The starting design was an 81-residue helical minibinder directed at the Ypjf toxin protein of Enterobacterales.

Target sequence: MDTTAIREYQKIAAFLLEKHFGLTLNDTNLHDDAVVQALVELNVPVFEAINQLVEKYHLDRIDQNAWSPRSPLLTASHFMVAVLETVPENVQLVRSDETGDRPNQH

Starting binder sequence: SEEELDEAELREGLEAFADEVLRGEPRSKGNEAMDLLVRRYSSAALNEVMYEILGIREEARREGSRSAKRRIVRAFKRLLQ

In silico complex, binder last:
Amino acid sequence: MDTTAIREYQKIAAFLLEKHFGLTLNDTNLHDDAVVQALVELNVPVFEAINQLVEKYHLDRIDQNAWSPRSPLLTASHFMVAVLETVPENVQLVRSDETGDRPNQH
Amino acid sequence: SEEELDEAELREGLEAFADEVLRGEPRSKGNEAMDLLVRRYSSAALNEVMYEILGIREEARREGSRSAKRRIVRAFKRLLQ
Repeated sequence: MDTTAIREYQKIAAFLLEKHFGLTLNDTNLHDDAVVQALVELNVPVFEAINQLVEKYHLDRIDQNAWSPRSPLLTASHFMVAVLETVPENVQLVRSDETGDRPNQH
Repeated sequence: SEEELDEAELREGLEAFADEVLRGEPRSKGNEAMDLLVRRYSSAALNEVMYEILGIREEARREGSRSAKRRIVRAFKRLLQ
């Protein structure tokens, strides 16, 4: 079992679920490490696993205009953006030095 | 499947995705190129390229970089070799 691969998978899935559907991992079976381990071993990309949920539960995107043409399904581009946004956040902290240590936060 | 984009189409798709990364705007024209990469390469290989692209984007955000798009495309093309 590769716990690192499972955590990375789940981190990307959580980003995509939250950004595009307003859901958390806990709202789906992707919170379950055994489910994710099976997907990783089968080389199922995160966005395809989420698209199975979209089709099964008829999920609606929260980031689309309700009356515009829309596919609720995620694409490889959404996944690649999610990888960029999730995996590198630790790089941001390590990359330089705590970013100048400005204590005010949003 | 084993469908291939020609070199110009692949380059255009990679450039479209690089624009999306740098500008934060939606990117339908990059979908076919990204789909090819996801189907052809492991998650580990894709993550490695994306770490490099993160560095490029962060530099561009700080300094403005007219070469950032080309550097992102080059990172993807190195994966394709």

The binder sat mainly against the target helix running from A76 to E85. Binder residues F17, M34, V38, L46, M50 and F76, drawn from four helices, gathered around target M80, while binder V21, M50, I53, L54 and R57 covered target L84. Polar contacts bordered this hydrophobic center. Binder R39 and R57 formed salt bridges with target E48 and E85, respectively, binder N31 hydrogen-bonded to target T75 and S77, and binder N47 to target E8.

All structures and binding changes were computed, not measured in the laboratory. Each trial mutated the best binder so far, called the template, and was compared with it.

## Trial 1: S43T

S43T, at the edge of the binding region, had a neutral influence on predicted binding. Serine at this position in binder helix 3 had no lasting contact with the target, and threonine only grazed target I12 and F79. The extra methyl group apparently buried too little surface to matter, and the mutation was not kept.

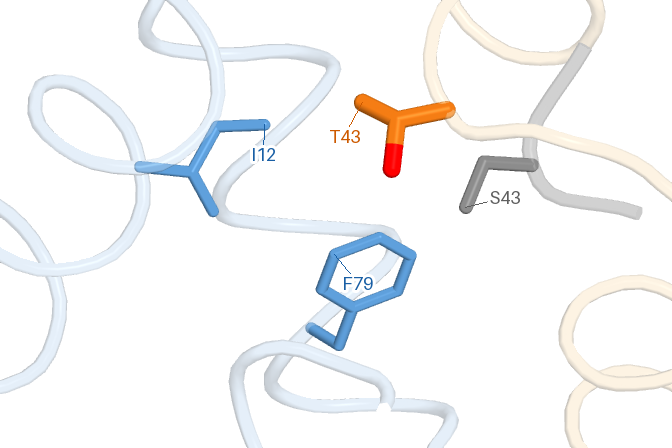
S43T beside target I12 and F79, with the old side chain gray, the new one orange and target residues blue. The close-ups each come from a single predicted structure, whose polar contacts are dashed; the description keeps to bonds found in a majority of the models.

## Trial 2: M34H

With M34H applied, predicted binding was greatly reduced. The methionine, in binder helix 2, had lain against target A76, S77 and M80, whereas the variant could not be placed reliably on the target. A rigid, polar imidazole was probably a poor substitute for a flexible, nonpolar chain.

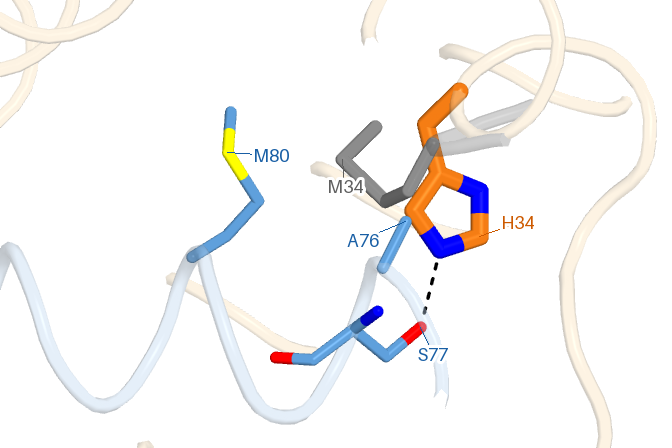
M34H with target A76, S77 and M80.

## Trial 3: R27E

Here R27E lowered predicted binding. The arginine, in a binder loop, had brushed target S77, but glutamate made no steady contact. Nearby, binder P26 gained contact with target V81, while binder N31 lost its packing on target T75 and its hydrogen bond to S77. The charge reversal may have changed how the loop sat, though the contacts gave no firm cause.

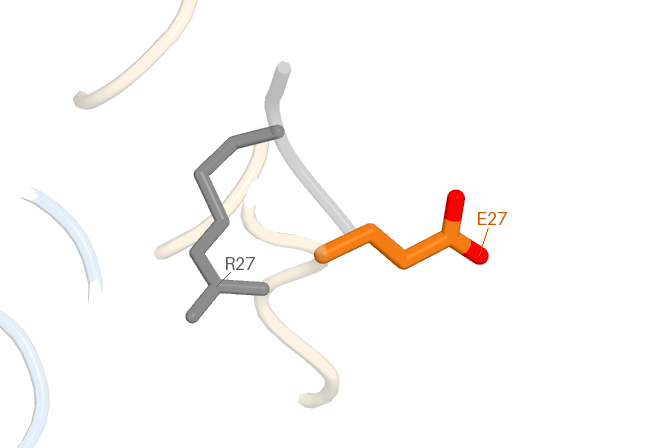
R27E, with the old binder laid onto the new pose and no target residue close enough to draw.

## Trial 4: E20L

E20L was predicted to impair binding. Both side chains rested on target V81 from binder helix 1, although the binder shifted after the mutation. Leucine might have seemed the better partner for valine, and the contacts did not explain the loss.

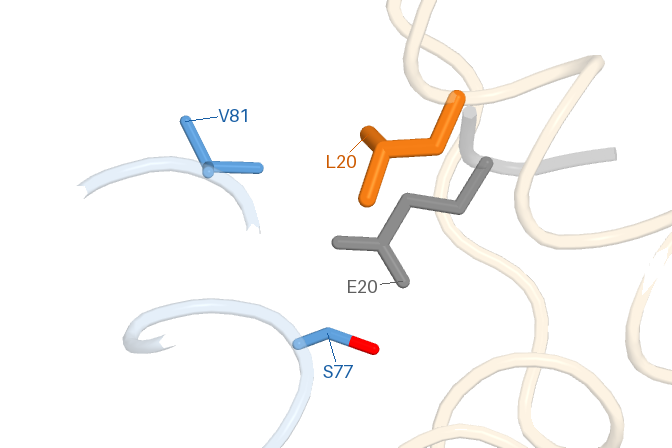
E20L with target S77 and V81.

## Trial 5: F17Y

F17Y, within the binding region, strongly disfavored modelled binding. The phenylalanine in binder helix 1 had covered target S77, M80 and V81, and no dependable complex emerged with tyrosine. The close fit may have offered the added hydroxyl neither room nor a hydrogen-bond partner.

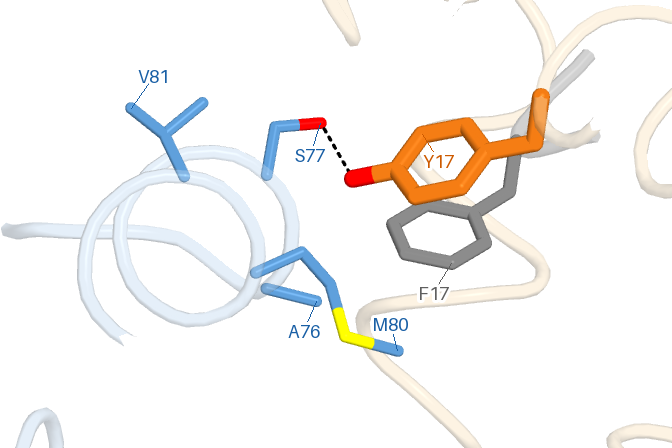
F17Y with target A76, S77, M80 and V81.

## Trial 6: S43T/Y51A

With S43T/Y51A applied, predicted binding was enhanced, and this variant became the template. In binder helix 3, T43 lightly touched target E8, I12 and F79, while A51 only skimmed target V87, against which tyrosine had packed. Binder L54 also lost contact with target P88.

Because S43T alone had been neutral, the gain probably came from Y51A or from the combination. Reduced contact did not explain it, although the bulky ring may have been an awkward fit against the target loop.

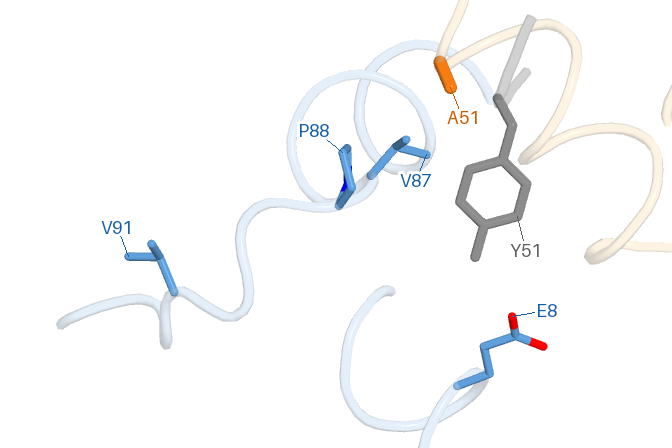
Y51A with target E8, V87, P88 and V91.

## Trial 7: F17H/M50I

Here F17H/M50I sharply lowered predicted binding. Binder F17 had packed against target S77, M80 and V81, and binder M50 against target M80, V83 and L84. The variant had no convincing placement. Histidine added polarity and isoleucine added branching near the backbone, so either could have disturbed the hydrophobic center.

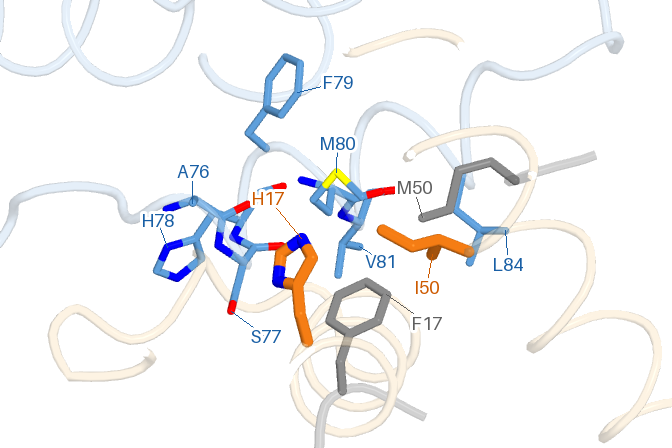
F17H/M50I laid onto the earlier design's pose, with target A76 through V81 and L84.

## Trial 8: G55R

G55R made no appreciable difference to predicted binding and was not retained. Neither residue engaged the target steadily from this position in binder helix 3. Binder N31 lost its hydrogen bond to target T75 at no apparent cost.

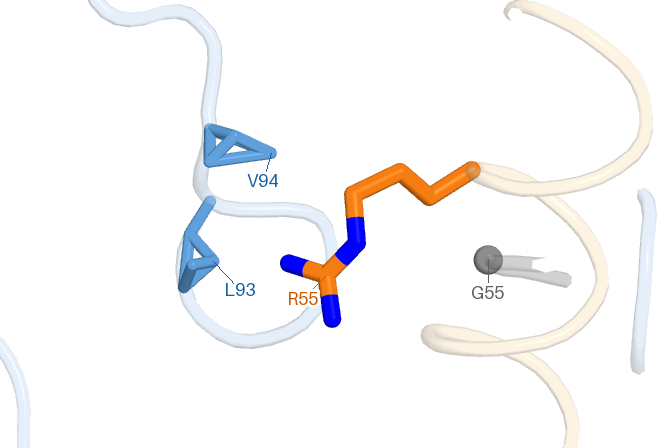
G55R with target L93 and V94.

## Trial 9: N47R

N47R, within the binding region, favored predicted binding and joined the template. Asparagine in binder helix 3 had hydrogen-bonded to target E8. Arginine formed a salt bridge with that glutamate, packed against target E8, V83 and P88, and hydrogen-bonded to the backbone of V83 and to both backbone and side chain of T86. Its length and charged tip probably let it span the acidic site and the end of the main target helix.

The binder also shifted, bringing its V38 against target A76. Binder N31 lost its contacts with target T75 and S77, which suggested that they were dispensable.

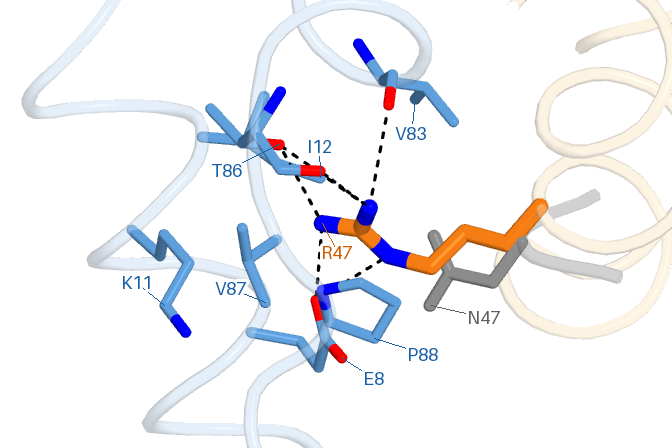
N47R with target residues including E8, V83, T86 and P88.

## Trial 10: R47L/M50Y

With R47L/M50Y applied, expected binding was greatly reduced, and the binder's placement became uncertain. Leucine could not reproduce arginine's polar bonds to target E8, V83 and T86. Tyrosine may also have crowded target M80, V83 and L84, where methionine had fitted. The two effects could not be separated.

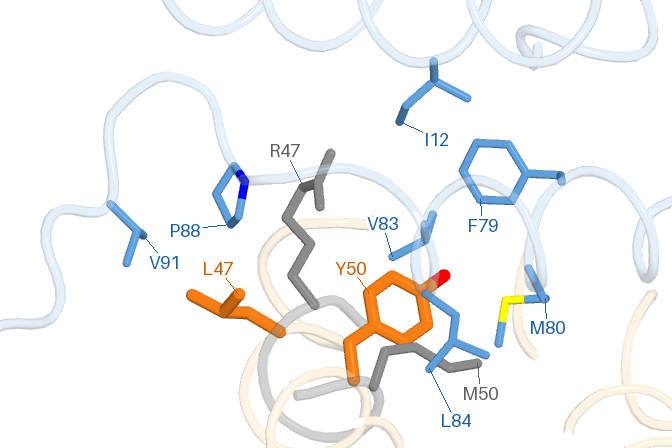
R47L/M50Y laid onto the earlier design's pose, with target residues including M80, V83, L84 and P88.

## Trial 11: L46G/F76L

Here L46G/F76L lowered computed binding steeply, leaving no reliable pose. Binder L46 in helix 3 and F76 in helix 4 had both pressed on target M80. Smaller residues probably left that methionine less enclosed, and glycine may have loosened its helix, but neither mutation was tested alone.

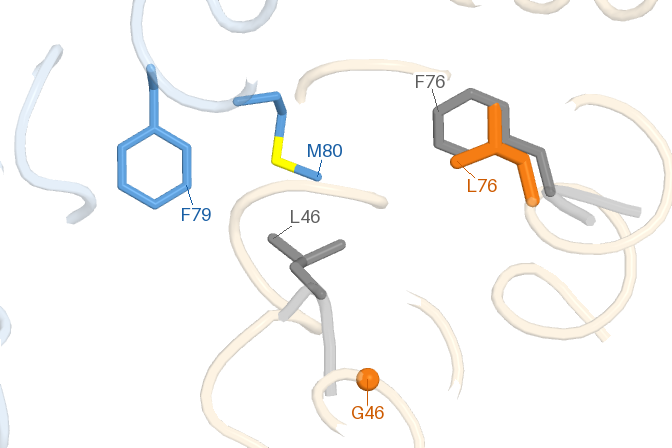
L46G/F76L with target F79 and M80.

## Trial 12: R47T/M50Y

R47T/M50Y was predicted to impair binding severely, and the complex was again poorly defined. Threonine lacked the reach and charge behind arginine's salt bridge to target E8. Both variants containing M50Y had fared badly, consistent with crowding near target M80, but both had also sacrificed binder R47.

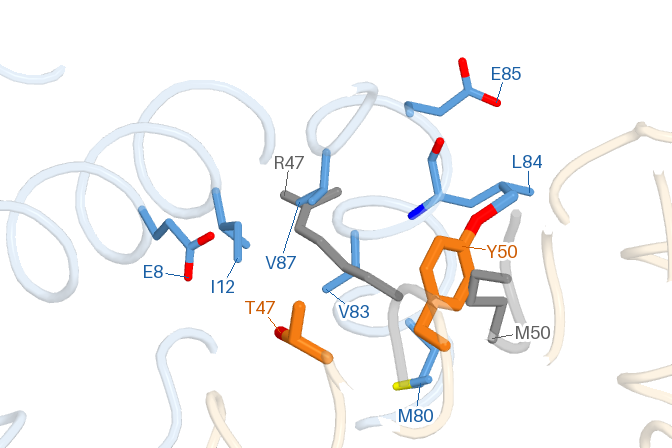
R47T/M50Y with target residues including E8, M80, V83 and L84.

## Trial 13: S28W/F76W

S28W/F76W, within the binding region, strongly disfavored predicted binding. Binder loop residue S28 had made glancing contacts with target R61, Q64, R70, S71, T75 and H78, while binder F76 had met target M80. No trustworthy pose remained, and either large indole ring could have exceeded the available space.

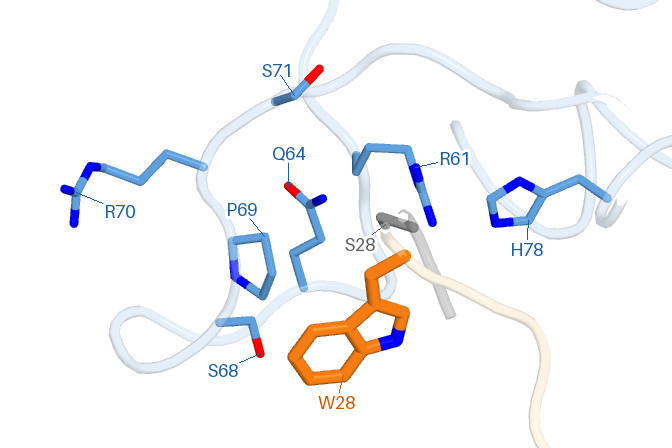
S28W with target residues including R61, Q64, R70, S71 and H78.

## Trial 14: F17A

With F17A applied, modelled binding was greatly reduced. Alanine kept none of the ring's contacts with target S77, M80 and V81, and binder M34 also parted from S77. Binder E20 and P26 gained contacts with target S77, and binder V38 with target F47, without making up the loss. Together with F17Y, this suggested a site suited to a large, wholly nonpolar ring.

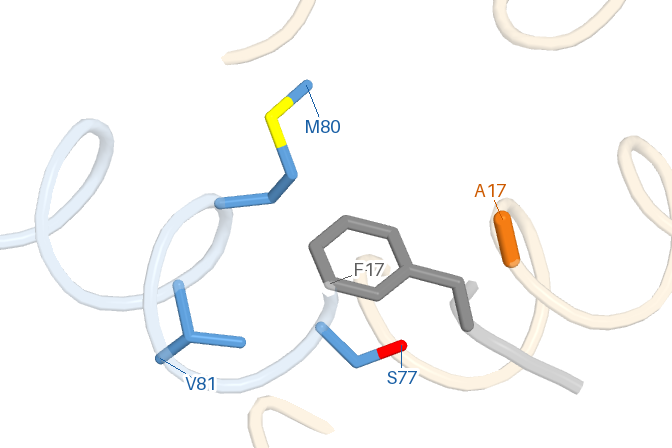
F17A with target S77, M80 and V81.

## Trial 15: K29E

Here K29E kept predicted binding steady and was not carried forward. The lysine in the binder loop had no regular partner on the target, and glutamate just reached target T75. Binder R47 lost its packing on target E8 and P88 and approached the like-charged K11, while binder L54 gained contact with target V87. These changes may have offset one another.

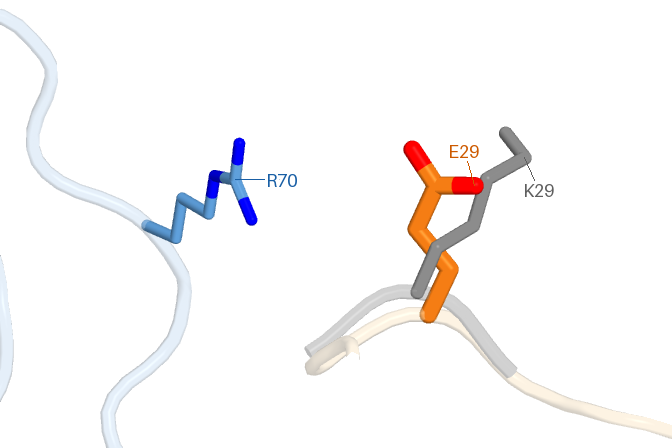
K29E with target R70.

## Trial 16: P26I

P26I was predicted to improve binding and entered the template. Proline in the binder loop had rested on target H78 and V81. Isoleucine preserved both contacts and added target S77, so its larger nonpolar side chain probably covered this face of the helix more fully. Release of proline's backbone constraint may also have helped.

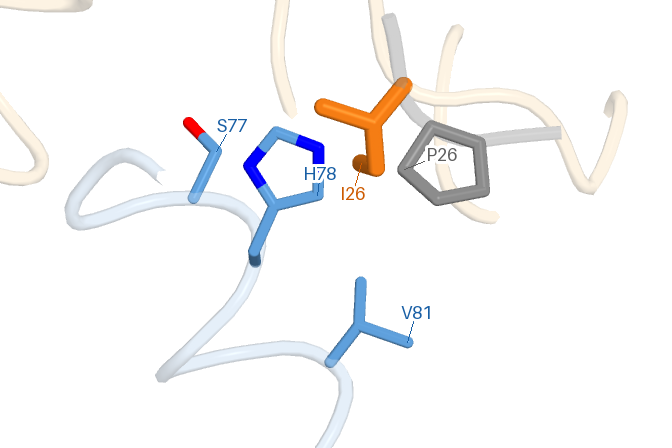
P26I with target S77, H78 and V81.

## Trial 17: D35R

D35R, at the rim of the binding region, had a neutral influence on predicted binding and was not kept. Aspartate in binder helix 2 had grazed target A76, and arginine added only faint contacts with target F47 and E48. Despite the complementary charges, it formed no salt bridge with E48.

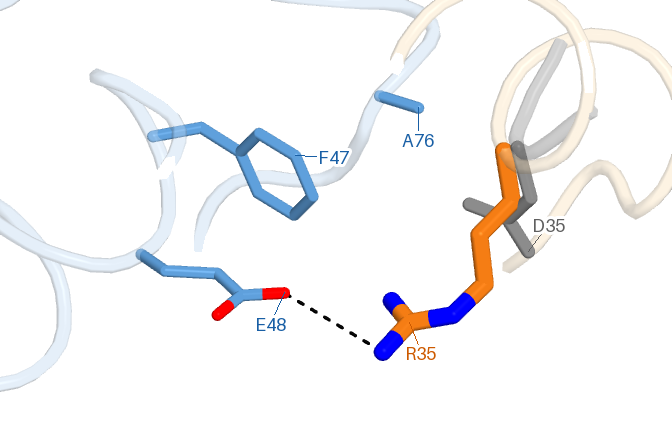
D35R with target F47, E48 and A76.

## The final design and the target's preferences

The best design carried P26I/S43T/N47R/Y51A. It was predicted to bind far better than the starting design, through a confidently modelled interface.

Final binder sequence: SEEELDEAELREGLEAFADEVLRGEIRSKGNEAMDLLVRRYSTAALREVMAEILGIREEARREGSRSAKRRIVRAFKRLLQ

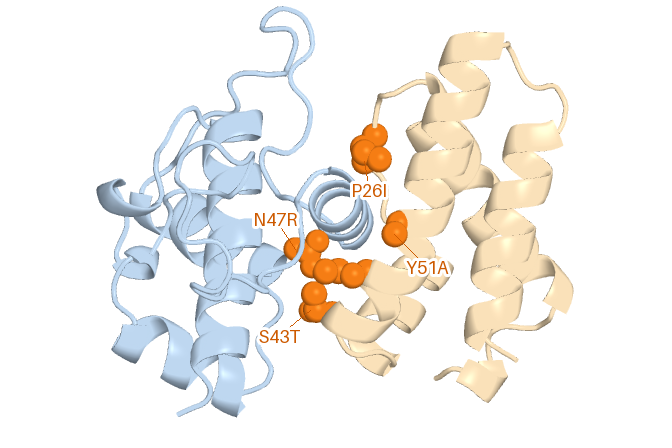
The final complex, with the target pale blue, the binder pale orange and side chains that differ from the start as orange spheres.

The predictions favored a closely fitted nonpolar surface over target M80 and L84. Binder F17, M34, V38, L46, M50 and F76 enclosed the methionine, and V21, M50, I53 and L54 covered the leucine. Around this center, they favored arginine at binder position 47 to reach target E8, V83 and T86, isoleucine at 26 to cover target S77, H78 and V81, and a small residue at 51, tested only alongside T43. Binder R39 and R57 retained salt bridges to target E48 and E85, although neither was varied.

The predictions disfavored shrinking binder F17, adding polarity at 17 or 34, reversing the charge at 27 and placing leucine at 20. Paired mutations involving binder L46, M50 or F76 also fared badly, while new charges at the peripheral positions 29, 35 and 55 brought no predicted benefit.